Interviewer: The target is a DUF3368 domain-containing protein from Campylobacterota: MNIVISDTTALIILAKSDKLVLLSNLFEKVFIPQAVENELNFKDDIVKYRVKKFDKIEVKNISDTKTLNRIKKLNIDKGEIEAITLAIELELKLIIDERKGRIIAINQGLEVVGVLGILVENYRQDYISFEEAHYYFNLFKKSGLRVSNKLEEIIIRKLHDVKVGNF

The starting minibinder is: MTREEKIQEILDFLLDFFPTSDGWFSTSDARSLLQELAKDGEIDEDEAEEIFEAFNSYLRRIRRRR

Designer: Every structure and binding outcome here is a computed prediction, not a measurement.

Interviewer: Is Q8N/E9L affinity-enhancing, affinity-reducing or neutral?

Designer: Affinity-reducing, by prediction. On the binder's first helix, the shorter N8 keeps target R99 but loses I103. L9 cannot make glutamate's hydrogen bond to the target's S148 backbone and only grazes L151. The starting design remains the template for further mutations.

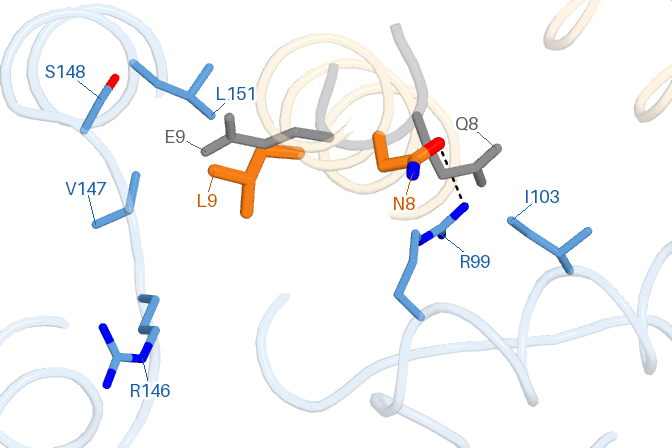
Q8N/E9L near target R99, I103, S148 and L151, with old side chains gray, new ones orange and target residues blue. Here and below, any dashes link polar atoms that lie close in one sampled model; some don't hold up in repeat predictions, and the text doesn't count them.

Interviewer: Is binding impaired by F17V/R61E?

Designer: Yes, predicted binding weakens. F17, ending the first helix, lies against target V120, K158 and L159; the smaller valine meets L116 and I155 instead, and the pose shifts. In the third helix, E61 loses arginine's hydrogen bond to the target's I106 backbone.

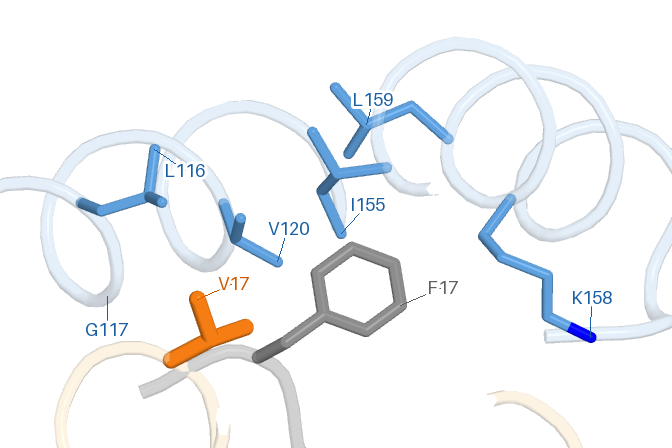
F17V with target L116, V120, I155, K158 and L159.

Interviewer: Assume D16E/L33Q is introduced. Does binding drop?

Designer: Yes, it's predicted to drop. E16 keeps aspartate's salt bridge to target R102 and hydrogen bond to the G114 backbone, adding another to G117. In the second helix, polar Q33 largely gives up leucine's packing on target I154, which may be the cost.

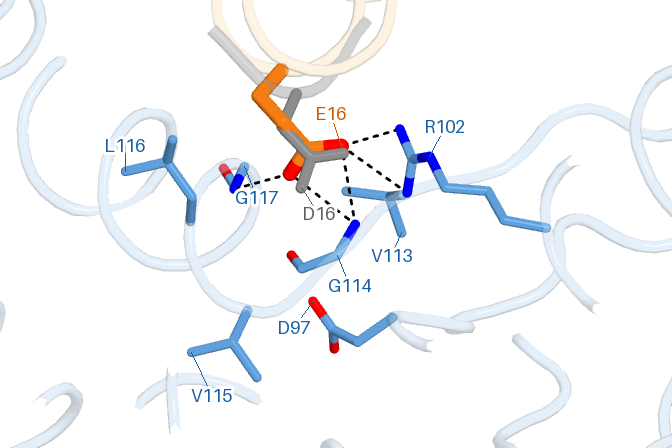
D16E with target R102, G114 and G117.

Interviewer: Would you expect L15A/Y58E to destabilise the complex?

Designer: Yes, severely; no reliable pose emerges. Binder L15 only brushes the target, but Y58, in the third helix, rests on target I106 and V112 and hydrogen-bonds to the V112 backbone. A charged glutamate probably suits that nonpolar patch poorly.

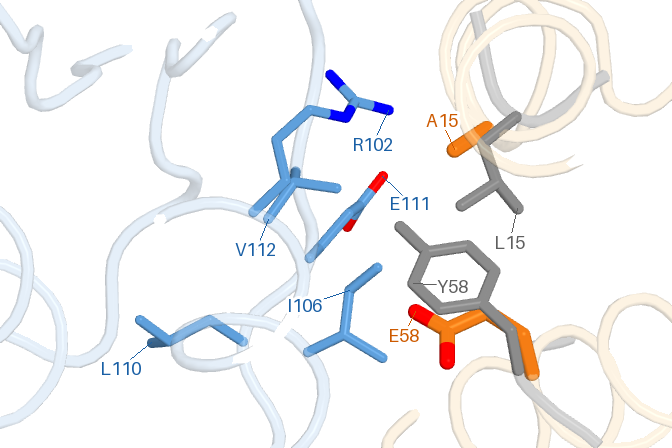
L15A/Y58E overlaid on the template's pose, near target R102, I106 and V112.

Interviewer: Does T20H/L37R improve binding?

Designer: No, predicted binding is far worse, with no dependable pose. The binder's loop residue T20 normally hydrogen-bonds to target E111, while second-helix L37 lies against target K150 and I154. Arginine there may be repelled by the lysine.

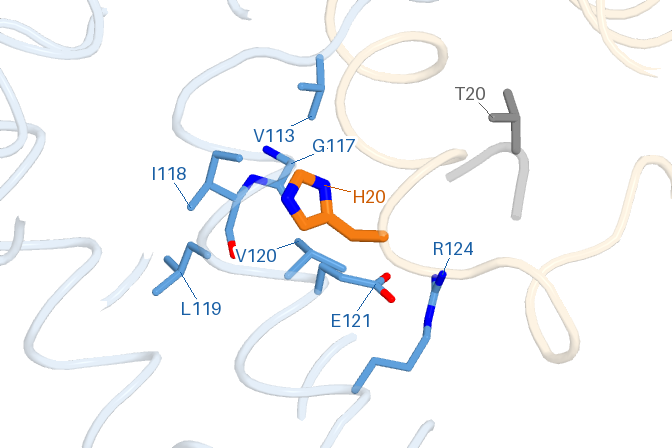
T20H overlaid on the template's pose, near target V120, E121 and R124.

Interviewer: How would you classify F17I/S21Y?

Designer: As likely affinity-reducing. Binder S21 is a loop residue without a steady target contact. Isoleucine, branched near the backbone like valine, may fit poorly where F17 sits, but the pose is too uncertain to tell.

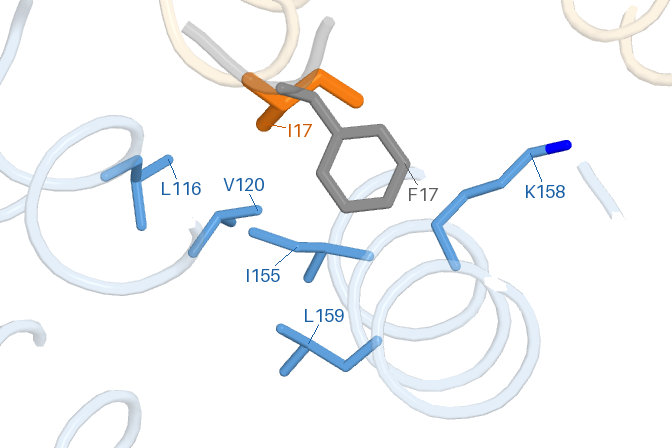
F17I with target V120, K158 and L159.

Interviewer: Does D16E/L37A impair binding?

Designer: Yes, in the prediction, and the pose is unreliable. Alanine probably cannot cover target K150 and I154 as leucine does. But both variants containing E16 fare worse, so the longer acid may contribute.

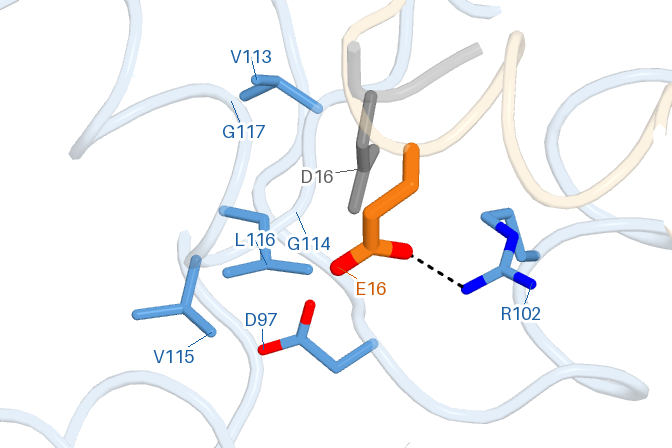
D16E with target D97, R102, G114 and G117.

Interviewer: Suppose E9D/F25Y is introduced. Does binding fall?

Designer: No, it's predicted to rise, and this becomes the template. D9 trades contacts with target S148 and L151 for a salt bridge to R99, while second-helix Y25 loses phenylalanine's contact with target V162. Binder D16 also gains a hydrogen bond to the target's G117 backbone, and binder E36 a salt bridge to K158. The polar gains plausibly outweigh the lost packing.

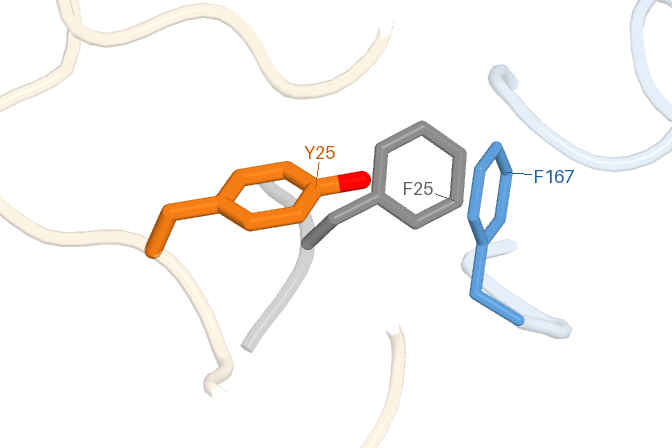
F25Y near target F167, with the earlier binder overlaid on the variant's pose.

Interviewer: Would E5G/L37E destabilise the complex?

Designer: Yes, that's likely. G5 has no side chain to lay against target R99, and glycine may loosen the first helix. E37 keeps target I154 and gains a salt bridge to R157, but binder F13 loses target L116.

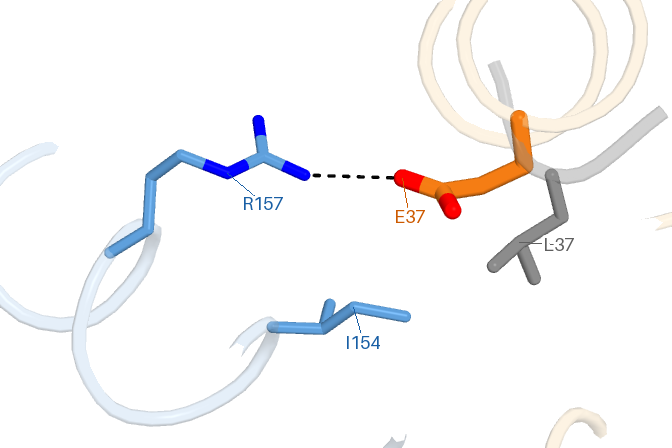
L37E with target I154 and R157.

Interviewer: Does E5A/E42K improve binding?

Designer: No, it's predicted to worsen it. A5 scarcely reaches target R99. In the loop after the second helix, E42 lies against target K150; K42 hardly touches it, perhaps because like charges repel.

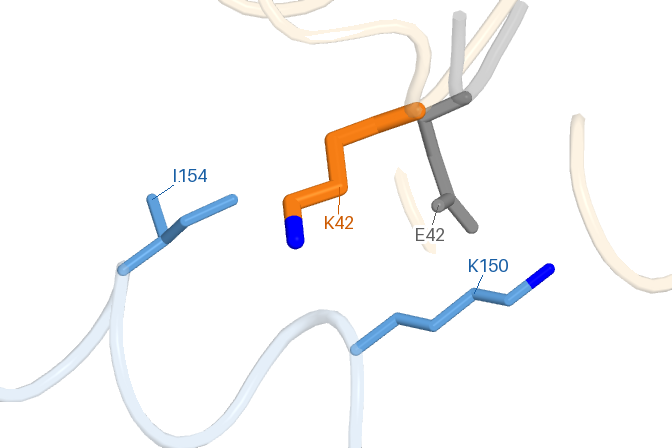
E42K with target K150 and I154.

Interviewer: Does Q8L/D16Y enhance affinity, reduce it or leave it unchanged?

Designer: It sharply reduces predicted affinity, leaving no trustworthy pose. Binder Q8 normally contacts target R99 and I103. The likelier problem is Y16: a bulky, neutral ring can hardly replace a small acid engaging target R102 and the G114 and G117 backbone.

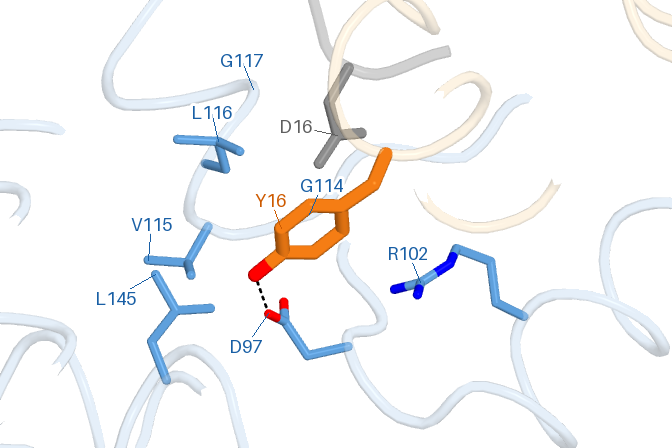
D16Y with target R102, G114 and G117.

Interviewer: Is binding impaired by D9R/E36R?

Designer: Yes, greatly, and the model finds no convincing pose. Binder D9 pairs with target R99, and second-helix E36 with target R157 and K158. Reversing both charges presumably turns attraction into repulsion.

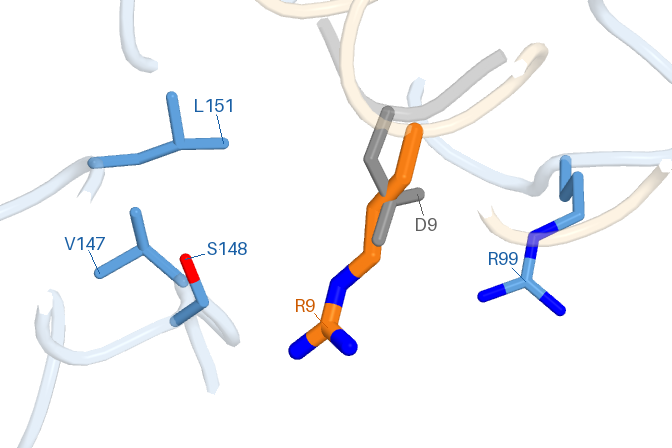
D9R with target R99, S148 and L151.

Interviewer: Assume D12A/F17L is introduced. Is binding predicted to drop?

Designer: No, it's predicted to rise, giving a new template. First-helix A12 still touches target R102 but loses the salt bridge. L17 keeps target I155 and K158, shedding V120, L159, V162 and F167. Those losses don't explain the gain, but the second helix may sit better: binder L33 regains target I154, L37 regains K150, and E36 switches from K158 to K150.

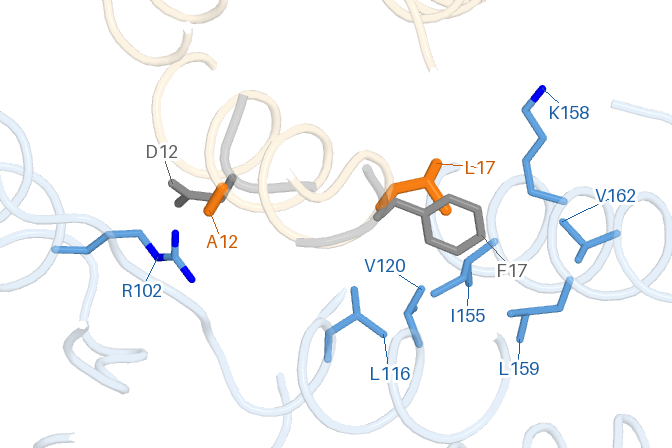
D12A/F17L with target R102, V120, I155 and K158.

Interviewer: Would you expect F18Y/R61A to destabilise the complex?

Designer: No, stability likely stays about level, so the template is unchanged. Loop residue Y18 just grazes target K158. A61 loses contact with target I106 and G109, though binder R65 picks up G109. R61 seems dispensable here.

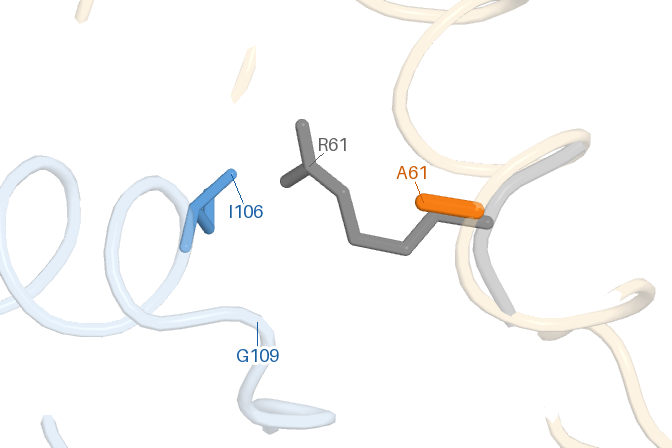
R61A with target I106 and G109.

Interviewer: Does D9E/D16L improve binding?

Designer: No, the prediction is much worse, without a credible pose. E9 restores the starting residue, which supports a pose in the original design. That points toward L16, whose side chain can neither pair with target R102 nor hydrogen-bond to the glycine backbones.

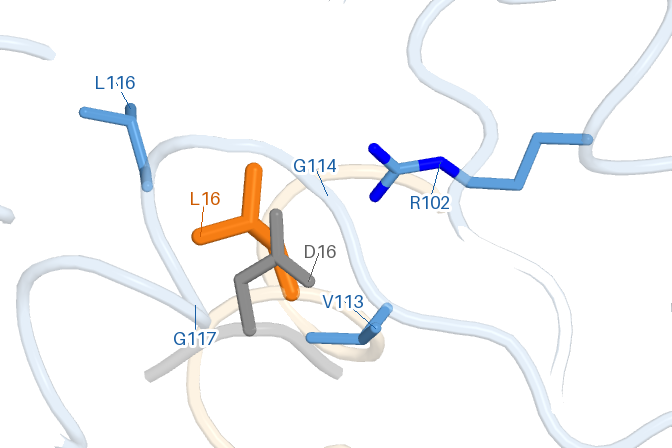
D16L with target R102, G114 and G117.

Interviewer: How would you classify D9Y/L37Y?

Designer: As strongly affinity-reducing, by prediction. Y9 touches target R99 and L151 and hydrogen-bonds to the S148 backbone, while Y37 keeps leucine's partners, target K150, L151 and I154. However, the salt bridges from binder positions 5 and 9 to R99 vanish, as does D16's bond to target G117. The added bulk apparently cannot compensate.

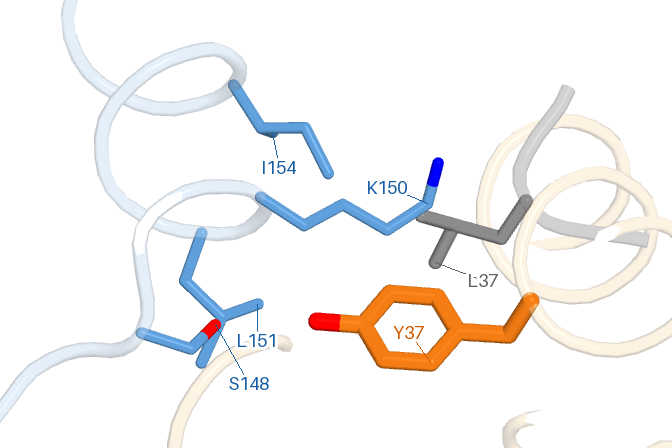
L37Y with target K150, L151 and I154.

Interviewer: Is binding impaired by Y58R/R66E?

Designer: Yes, predicted binding falls steeply. R58 keeps target I106 but loses E111 and V112, including the backbone hydrogen bond. The binder's terminal position 66 has no steady contact before or after, so losing tyrosine is the likelier cause.

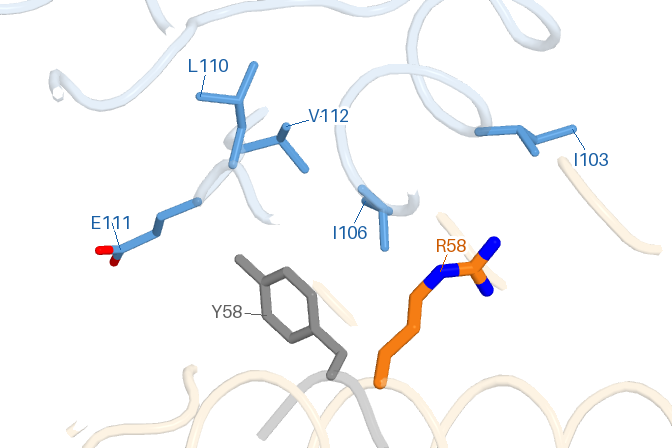
Y58R with target I106, E111 and V112.

Interviewer: Suppose L15I/D29Q is introduced. Does binding drop?

Designer: No, it's predicted to rise, and both mutations are kept. In the first helix, I15 settles against target I106 and V112, which leucine only brushes. In the second, Q29 hydrogen-bonds to target K158, where aspartate has no steady partner. Either could account for the gain.

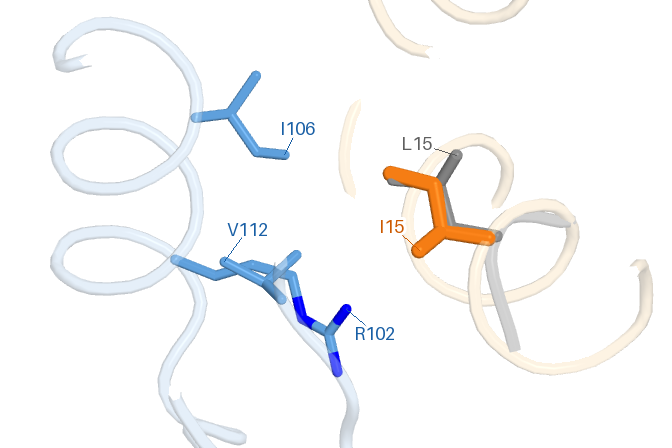
L15I with target R102, I106 and V112.

Interviewer: Which design is best overall?

Designer: The one carrying E9D/D12A/L15I/F17L/F25Y/D29Q. It has a confidently modelled interface and is predicted to bind far better than the starting design.

Its sequence is: MTREEKIQDILAFLIDLFPTSDGWYSTSQARSLLQELAKDGEIDEDEAEEIFEAFNSYLRRIRRRR

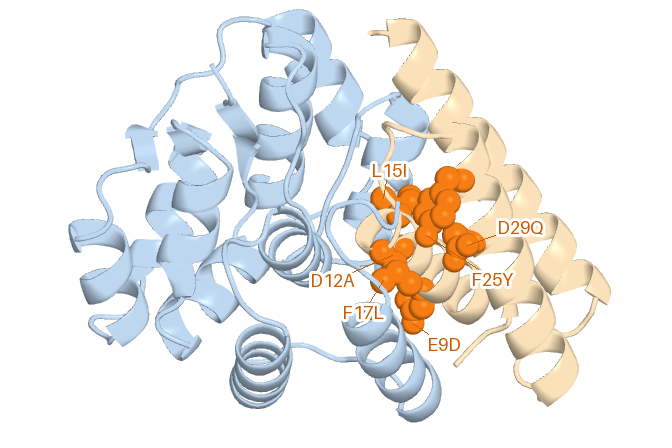
The final complex, with the target pale blue, the binder pale orange and mutated side chains as orange spheres.

Interviewer: What does this target want from a binder?

Designer: The predictions favor acids facing its basic residues: binder E5 and D9 at target R99, and E36, D40 and E42 around K150 and R157. Binder D16 looks central, a short acid engaging both target R102 and the G114 and G117 backbone. Binder position 12 can do without its charge, and Q29 offers a hydrogen bond to target K158.

They also favor nonpolar packing, with binder F13, L17, L33 and L37 on the surface formed by target L116, L151, I154 and I155. Binder I15 and Y58 cover target I106 and V112, the tyrosine adding a backbone hydrogen bond.

They disfavor positive charges at binder positions 9, 36, 37 and 42, bulky neutral residues at 16, charged ones at 58, valine or isoleucine at 17, and trimming E5 or replacing L37. Since every mutation comes paired with another, these individual preferences remain inferences.